What the predictions say about an antibody against an Lrp/AsnC domain

The target is an Lrp/AsnC ligand binding domain-containing protein from Paracoccaceae, possibly one domain of a longer chain: MTNLVFVQLRCRPGTTYKVAEQILLKEVHSELYSTSGDYDLIMKLYVPEGEDTGKFINGILADVTELERSLTTMTFKAF
The starting antibody, shown as its heavy and light variable domains, each numbered sequentially from its first residue: VH: DVKLQESGGGSVKLGGSLKLSCVVSGFTFSEHFMSWVRQTPEKRLELVAVITFLLNQTYYPDNVKGRFTISRDNAENTLYLQMSSLKSEDTALYYCARGDQFQPGFAYWGQGTSVTVSS VL: DIQLTQSPASLAVSLGQRATISCRASQSVSLASYNLLHWYQHKPGQPPKLLIKYASTLVSGVPARFSGSGSGTDFTLNIHPVEEEDTATYYCQHSYKLPYTFGGGTKLEIK

A model of the two together, with the target as the first chain:
């Protein structure tokens, strides 16, 4: 298992940039993209060594407004 | 190469106004947070203003809120700081700054433009 | 606003020795274990130069004699061995939340 995770975010309609700016201001993501489909953003995160992944993600997202849903994808092996 | 060049500084009386400019090059200006940071005569560094790039939201510390306005003109690659109701404590060297990549912060700085507020 | 208190306000260090500069925050500037505290070098006539980001990550091109450590509220910048060109004022700065603030600075002189 690697320390890399991807988090997809679904935002209230019309609020994608508002959510994106909140994430950008935290300065904890590696990459952030707007996306098509069921989700509006995907962010790439490296979870700090020794940190619980769920607590880390919740710590980032807990005060993000206009967020409807998130989906965290853990990674296991890099090729 | 990232370049930031401030201008518009000078001497101004208490209560006066002054508009600073920062012309940038070497990066896609419209995709970056921009900030003004000042160094006081006592050598303290203070954030003055931040402007975002997606929604052009602005942030100010309390001591300048309501008196200073940060703005940007993406077509001219220029950041502005409109200062009004100037006080003696606004005397400083004013820097234009950019964060690293798409993040806020102060990875790149200009050379600064000097503002002196006198009675 | 988060206050950053640096100590000492100034120090003089012999060439080749270690300089240690402390920064204490009025509240944690860590998001979990992720430290949103950065160090700058400021020489007269030049803009500030970012040395260390995220408490301990050395910026590309910065000499390895600079190092940083700490978490939460207590952070340290170390310079070892100190060289003549290190004469400058050093600032810590947090990016935990707006407004970002700076420490009061530490002036380093080489004896």
């Amino acid at each position: 298992m690697t320390n890399l995770v991807f988090v997809q975010l679904r935002c209230r309609p019309g609020t994608t940039y508002k959510v994106a700016e909140q994430i950008l201001l935290k300065e904890v993501h590696s990459e952030l993209y707007s996306t098509s489909g069921d989700y509006d953003l995907i962010m790439k995160l490296y979870v700090p060594e020794g940190e619980d992944t769920g607590k880390f993600i919740n710590g980032i997202l807990a005060d993000v407004t206009e967020l409807e849903r998130s989906l965290t994808t853990m990674t296991f092996k890099a090729f | 190469d990232v370049k930031l060049q401030e201008s518009g500084g000078g001497s101004v009386k208490l209560g006066g106004s002054l508009k600073l400019s920062c012309v940038v090059s070497g990066f896609t200006f419209s995709e970056h947070f921009m900030s003004w940071v000042r160094q006081t005569p006592e050598k303290r560094l203070e954030l003055v203003a931040v402007i975002t790039f997606l929604l052009n939201q602005t942030y100010y510390p309390d001591n300048v809120k309501g008196r200073f306005t940060i703005s940007r003109d993406n077509a001219e690659n220029t950041l502005y700081l409109q200062m009004s109701s100037l006080k003696s404590e606004d005397t400083a060297l004013y820097y234009c700054a950019r964060g690293d990549q798409f993040q806020p912060g102060f990875a790149y700085w200009g050379q600064g433009t000097s503002v002196t507020v006198s009675s | 606003d988060i206050q950053l208190t640096q100590s000492p306000a100034s120090l003089a260090v012999s060439l080749g020795q270690r300089a240690t500069i402390s920064c204490r925050a009025s509240q944690s500037v860590s998001l979990a274990s992720y430290n949103l505290l950065h160090w700058y070098q400021h020489k007269p006539g030049q803009p500030p130069k970012l040395l260390i980001k995220y408490a301990s990550t050395l910026v590309s091109g910065v000499p390895a004699r600079f190092s940083g450590s700490g978490s939460g509220t207590d952070f340290t910048l170390n310079i070892h061995p100190v060289e003549e060109e290190d004469t400058a004022t050093y600032y810590c700065q947090h990016s935990y939340k707006l407004p970002y603030t700076f420490g009061g600075g530490t002036k380093l002189e080489i004896k």
Every structure and every effect described here comes from computation; no binding has been measured.

Light Ser33, in CDR-L1, makes only slight contact with the target's Pro48 and Glu51. Light Ser95, in CDR-L3, hydrogen-bonds to target Glu27. What happens if both small serines become larger, ring-bearing residues, as light S33Y/S95H?

This variant ranks worse, and the starting antibody remains the best design so far. The model no longer settles on a dependable arrangement of the two proteins, so no new contacts can be read. The added bulk may be hard to fit, but the pair doesn't show which edit matters more.

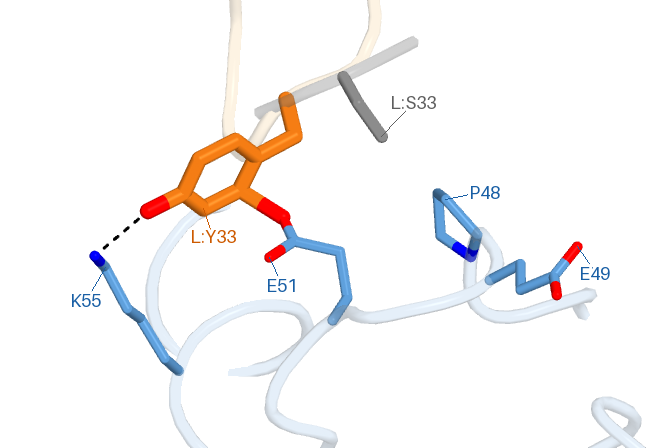
Light S33Y, with the old side chain in gray, the new one in orange and target residues Pro48, Glu49, Glu51 and Lys55 in blue. Here and below, any dashes link polar atoms that lie close in one sampled model; the description keeps to bonds found in a majority of the models.

Heavy Gln57 sits in CDR-H2 and only grazes target Glu21. Does heavy Q57T, which puts a shorter side chain with a hydroxyl there, change the picture?

It does: the variant is a better predicted binder and becomes the best design so far, so Thr57 is carried forward. The new threonine hydrogen-bonds to target Glu21. Elsewhere, light Tyr34 now packs against Phe56, light Leu36 against Val28, and light Tyr100 hydrogen-bonds to the backbone of Leu25, while heavy Pro104 loses its packing on Glu27. A likely reason is that a small polar group suits the acidic Glu21 better than a longer side chain that hardly reached it.

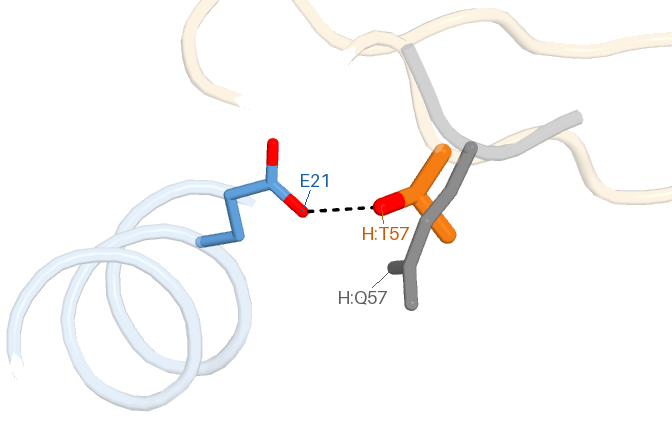
Heavy Q57T beside target residue Glu21.

Now take three positions at once. Heavy Phe102, in CDR-H3, packs on target Ser30. Light Ser33 bonds to target Glu51 through both its backbone and its side chain. Light Tyr34, also in CDR-L1, packs on Val28, Pro48 and Phe56. How does the combination heavy F102Y/light S33H/light Y34I fare?

It ranks about the same, so none of the three is kept. Heavy Tyr102 has only loose contacts around Leu24, His29, Ser30 and Glu31. Light His33 still hydrogen-bonds to Glu51 and also packs on it, and light Ile34 stays against Val28 and Phe56 but leaves Pro48. Small gains and losses elsewhere accompany these shifts. The changes may simply offset one another, since the polar contact at Glu51 and much of the greasy contact survive.

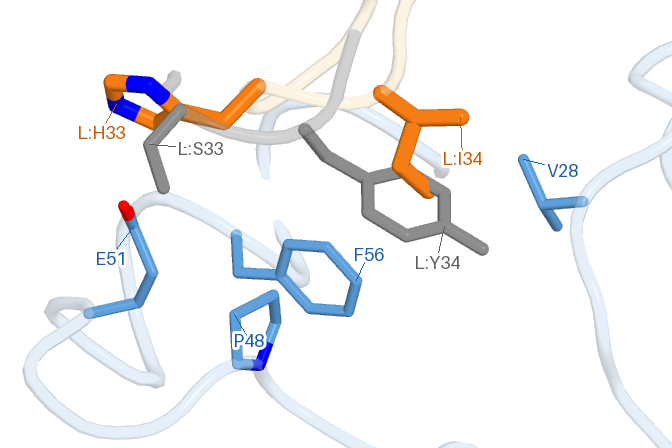
Light Y34I and light S33H near target residues Val28, Pro48, Glu51 and Phe56.

Heavy Gly105, in CDR-H3, gives a backbone hydrogen bond to target Glu27. Light Tyr34 packs on Val28, Pro48 and Phe56, and light Leu98, in CDR-L3, brushes Leu25. What if the design takes heavy G105Y/light Y34F/light L98Y?

The calculation strongly disfavors this variant, and the best design so far stands. No reliable placement against the target emerges, so the new side chains have no contacts to report. Two of the edits add a large ring, and crowding is a plausible cause, but the three changes can't be told apart here.

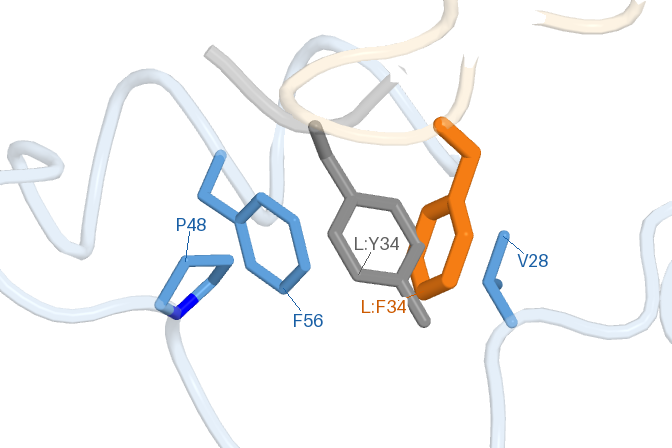
Light Y34F near target residues Val28, Pro48 and Phe56.

Heavy Val50 lies in CDR-H2 without a steady target contact, whereas light Tyr100, in CDR-L3, hydrogen-bonds through its side chain to the backbone of target Leu25. Is that bond needed, if the edit is heavy V50I/light Y100V?

The variant comes out level with the best design so far, which is left unchanged. Neither Ile50 nor Val100 has a steady contact with the target. Valine can't replace the tyrosine's hydrogen bond, so that bond probably adds little to the predicted affinity, unless the heavy-chain edit quietly compensates.

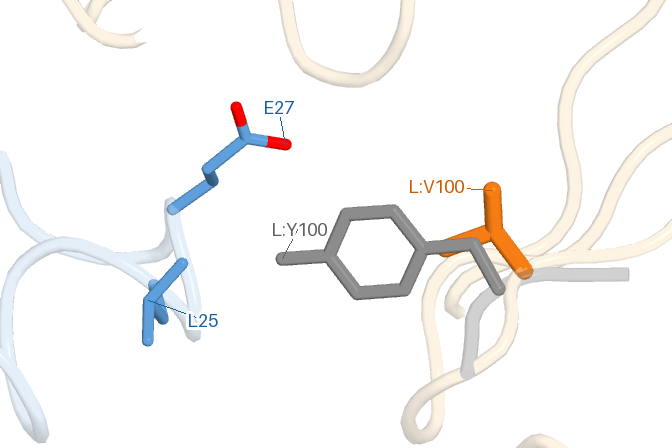
Light Y100V near target residues Leu25 and Glu27.

Return to heavy Gly105, whose backbone bonds to target Glu27. What does the smallest possible side chain do there, in heavy G105A alone?

Very little: the prediction is about the same, and glycine stays. Alanine itself loses the steady contact, but neighboring heavy Gln103 now makes a backbone hydrogen bond to Glu27 and packs on Leu25, and heavy Phe102 packs on Leu24. Some light-chain contacts fade, including Tyr100's bond to the backbone of Leu25. The loop appears able to hand the Glu27 contact to a neighbor. A methyl group is therefore tolerated here, although that doesn't prove the tyrosine tried earlier at this position was to blame in its three-edit variant.

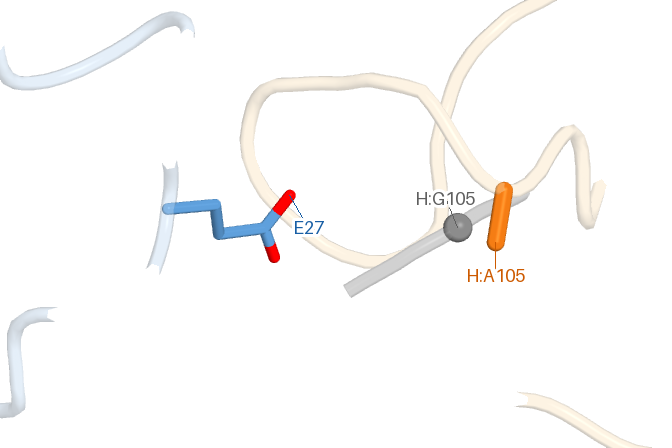
Heavy G105A near target residue Glu27.

Heavy Pro104, in CDR-H3, touches target Glu27 only lightly. Can it be exchanged for an acidic residue, heavy P104E?

This variant ranks far worse, so proline is retained. The model finds no trustworthy pose, and no contact can be assigned to the new glutamate. Charge offers the simplest explanation: one negative side chain is placed next to another, and like charges repel.

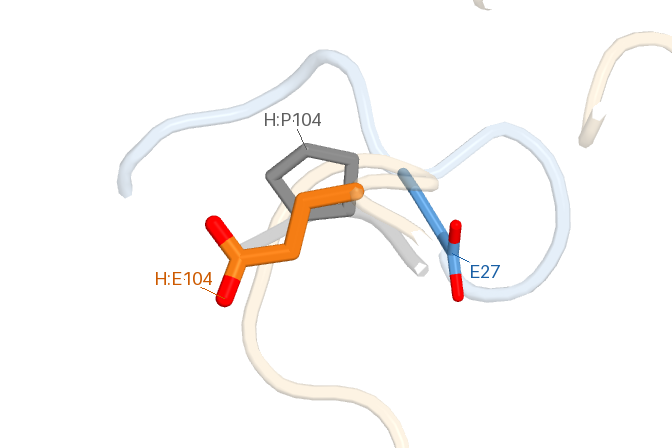
Heavy P104E, the variant laid onto the earlier design's pose, near target residue Glu27.

Heavy Ala107, near the end of CDR-H3, has no steady target contact. Light Leu31, in CDR-L1, skims Val28, Phe56, Gly59 and Ile60 without settling on them. What does a tyrosine at each position do, as heavy A107Y/light L31Y?

The pair is expected to be a stronger binder. It becomes the best design so far, and both tyrosines are carried forward. Light Tyr31 hydrogen-bonds to target Lys26 and packs firmly on Val28, Phe56, Gly59 and Ile60. Heavy Tyr107 still has no steady target contact. The contacts point to light Tyr31, whose ring can cover a greasy surface while its hydroxyl meets a polar neighbor, but the edits were not tested apart.

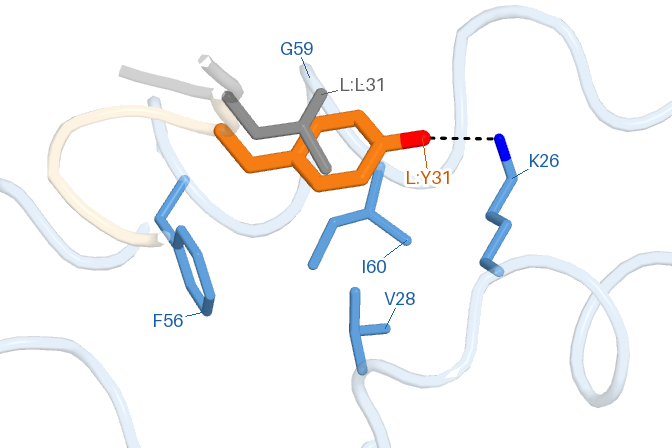
Light L31Y near target residues Lys26, Val28, Phe56, Gly59 and Ile60.

Light Tyr31 now holds that patch, and light Tyr54, in CDR-L2, hydrogen-bonds to the backbone of target Glu27. What if both tyrosines go, in light Y31S/Y54E?

The result is a much poorer predicted binder, and both tyrosines stay. The complex no longer has a well-defined predicted pose. Serine is too small to cover what the tyrosine ring covered, and a glutamate near Glu27 would invite repulsion. Either could be responsible, because the two edits arrive together.

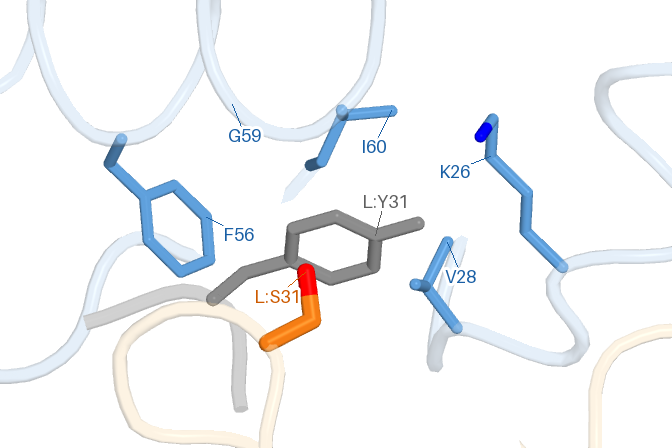
Light Y31S near target residues Lys26, Val28, Phe56, Gly59 and Ile60.

Three more edits follow. Heavy Phe102 merely grazes target His29 and Ser30, heavy Gln103 grazes Glu27, and light Leu36, in CDR-L1, packs on Val28. Does heavy F102R/heavy Q103N/light L36R suit the target?

It is favored by the calculation and becomes the best design so far, with all three edits carried forward. Heavy Asn103 hydrogen-bonds to Glu27 and packs on it. Light Arg36 packs on Glu27 and hydrogen-bonds to the backbone of Lys26, while heavy Arg102 finds no steady contact. Light Tyr54 also gains a bond to Glu27, though light Tyr31 gives up its packing on Phe56 and Gly59. Polar and positive groups probably suit the acidic Glu27, but the individual shares are unknown.

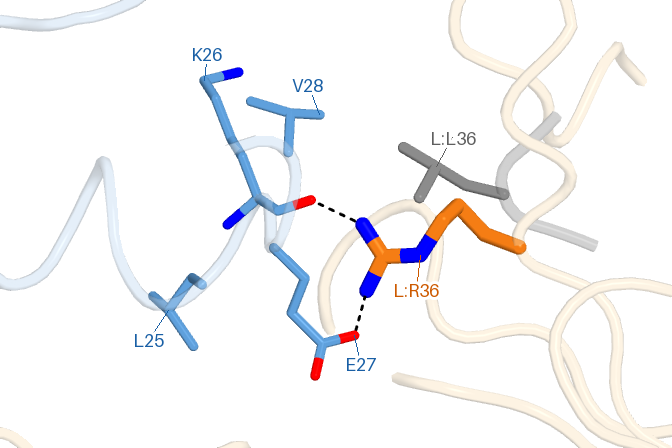
Light L36R near target residues Leu25, Lys26, Glu27 and Val28.

Light Ser30, in CDR-L1, has no steady contact with the target. Could light S30E matter anyway?

Yes: the variant ranks better, and Glu30 joins the best design so far. Yet the new glutamate doesn't touch the target steadily either. Nearby, light Ser33 now packs on Pro48 and hydrogen-bonds to Glu51, while light Ala32 loses Glu51 and light Tyr34 loses its contacts with Val28 and the backbone of Tyr46. These contacts don't clearly explain the gain; an indirect effect on the loop is only a possibility.

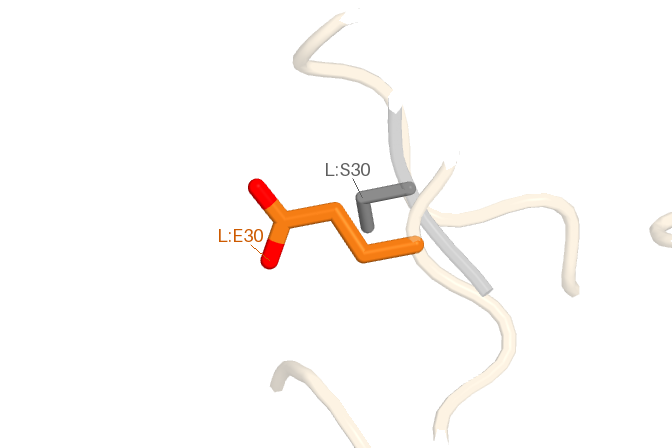
Light S30E, with no target residue close enough to be drawn.

Heavy Asn103 both hydrogen-bonds to and packs on target Glu27. Is its polar group essential, or will a greasy side chain serve, as in heavy N103I?

The two are about equal in the prediction, so asparagine stays. Isoleucine keeps the packing on Glu27 but not the hydrogen bond, and light Arg36 now forms a salt bridge with the same glutamate. That opposite-charge contact may make up for the lost bond.

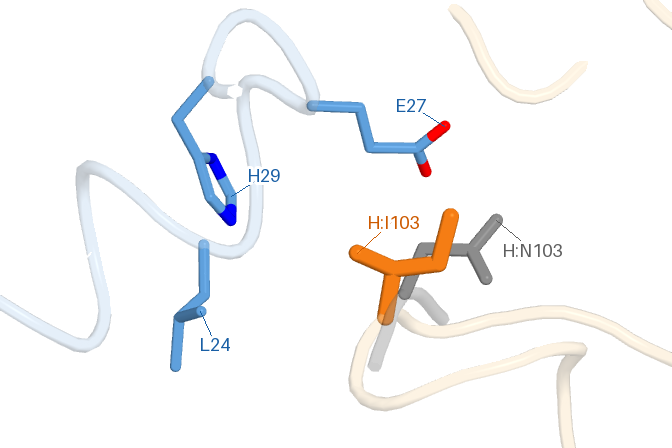
Heavy N103I near target residues Leu24, Glu27 and His29.

Heavy Leu55, in CDR-H2, packs on target Tyr17, Lys18 and Glu21, and its backbone hydrogen-bonds to Glu21. Would a larger greasy residue, heavy L55F, fill the site better?

No, this variant ranks far worse, and leucine is kept. Phenylalanine preserves the backbone bond and some packing on Glu21 but loses Tyr17 and Lys18. Light Arg36 gains a salt bridge with Glu27, evidently without making up the difference. The flat ring seems a poorer fit than the compact leucine.

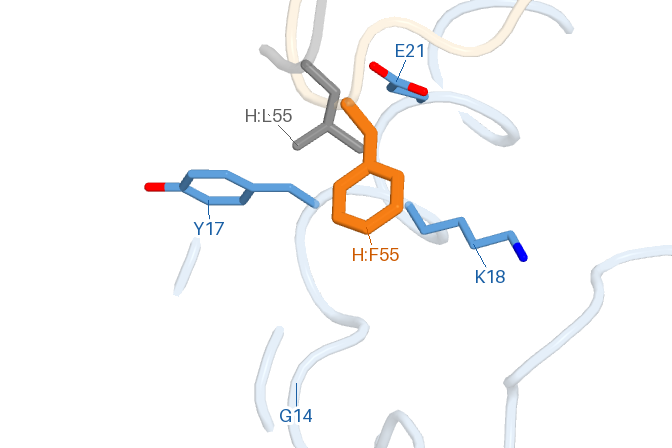
Heavy L55F near target residues Gly14, Tyr17, Lys18 and Glu21.

The same leucine, with the same contacts, can also be swapped for a ring that carries a hydroxyl. Does heavy L55Y do any better?

It too is expected to be a far weaker binder, and Leu55 remains. Only the backbone bond to Glu21 persists; the side-chain packing on Tyr17, Lys18 and Glu21 is gone. Light Arg36 again pairs with Glu27, and again that is not enough. With both aromatic residues disfavored, size and shape look more important here than polarity.

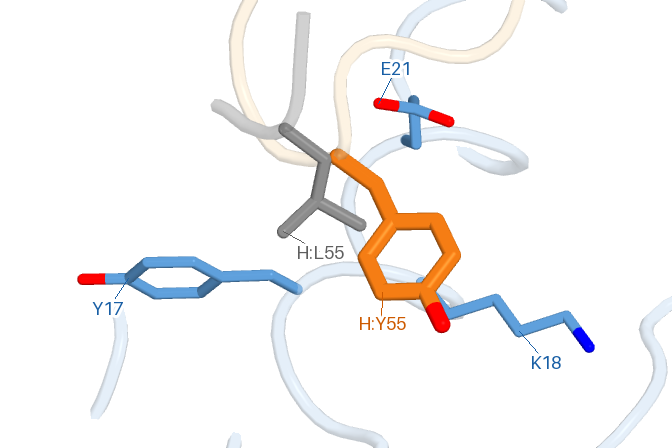
Heavy L55Y near target residues Tyr17, Lys18 and Glu21.

Next door, heavy Leu54 packs on target Tyr17, Ala20 and Glu21. Since Glu21 is acidic, could a positive residue gain from it, in heavy L54R?

The calculation disfavors this heavily, and leucine stays. Arginine packs on Glu21, and its backbone hydrogen-bonds there, but the contacts with Tyr17 and Ala20 disappear. The likely cost is the loss of greasy packing, which the attraction of opposite charges doesn't appear to repay.

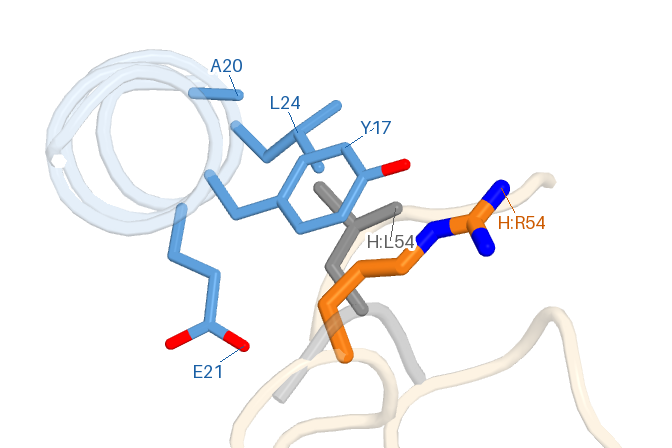
Heavy L54R near target residues Tyr17, Ala20, Glu21 and Leu24.

Heavy Thr52, also in CDR-H2, hydrogen-bonds to and packs on target Glu21. Does trimming it to serine help arginine fit beside it, as heavy T52S/L54R?

This variant also ranks far worse, leaving the best design so far as it was. Here the model offers no convincing pose at all. Arginine at position 54 is already strongly disfavored alone, so the double edit says little about serine at position 52 in its own right.

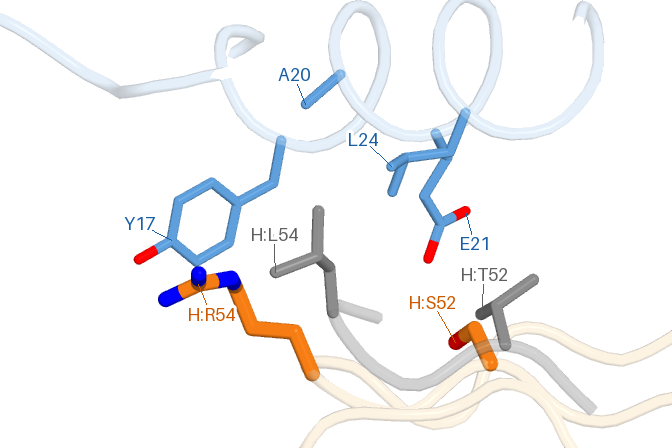
Heavy L54R and heavy T52S, the variant laid onto the earlier design's pose, near target residues Tyr17, Ala20, Glu21 and Leu24.

The overall best is therefore the design that gained light S30E. Relative to the start it carries heavy Q57T/F102R/Q103N/A107Y and light S30E/L31Y/L36R, and it is predicted to bind far better.
The final design: VH: DVKLQESGGGSVKLGGSLKLSCVVSGFTFSEHFMSWVRQTPEKRLELVAVITFLLNTTYYPDNVKGRFTISRDNAENTLYLQMSSLKSEDTALYYCARGDQRNPGFYYWGQGTSVTVSS VL: DIQLTQSPASLAVSLGQRATISCRASQSVEYASYNRLHWYQHKPGQPPKLLIKYASTLVSGVPARFSGSGSGTDFTLNIHPVEEEDTATYYCQHSYKLPYTFGGGTKLEIK

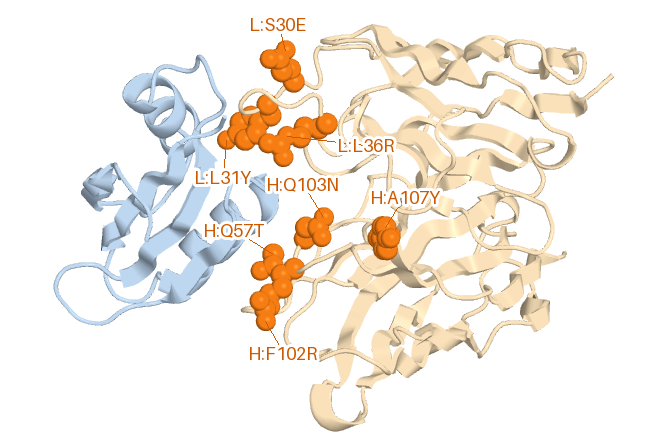
The whole final complex, with the target in pale blue, the binder in pale orange and the side chains that differ from the start as orange spheres.

What, then, do the predictions favor against this target? On the heavy chain, CDR-H2 carries much of the interface. Positions 54 and 55 want leucine, packed against Tyr17 and its neighbors; arginine at 54 and aromatic rings at 55 are best avoided. Around them, small hydroxyl residues at 52 and 57 bond to Glu21, with the clearest support at 57, where threonine was tested alone. Heavy Phe33 and Phe53 pack on Leu24 and Leu25, though neither was varied.

Around Glu27, the favored surroundings are polar or positive, never negative. Heavy Pro104 should not become glutamate, and light Tyr54 is best left as it is, though its replacement was tried only alongside another edit. Heavy 103 accepts asparagine or isoleucine, and light Arg36 looks useful, with its own share unproven. Heavy 105 tolerates glycine or alanine; a bulky residue there is a risk, not a proven fault.

In CDR-L1, a tyrosine at light 31 suits the patch formed by Lys26 and Val28, again with some doubt because its edits came in pairs. Light Ser33 can bond to Glu51, and nothing tried in its place ranked better. Glutamate at light 30 is favored without a visible contact, a reminder that contacts alone don't account for every predicted gain.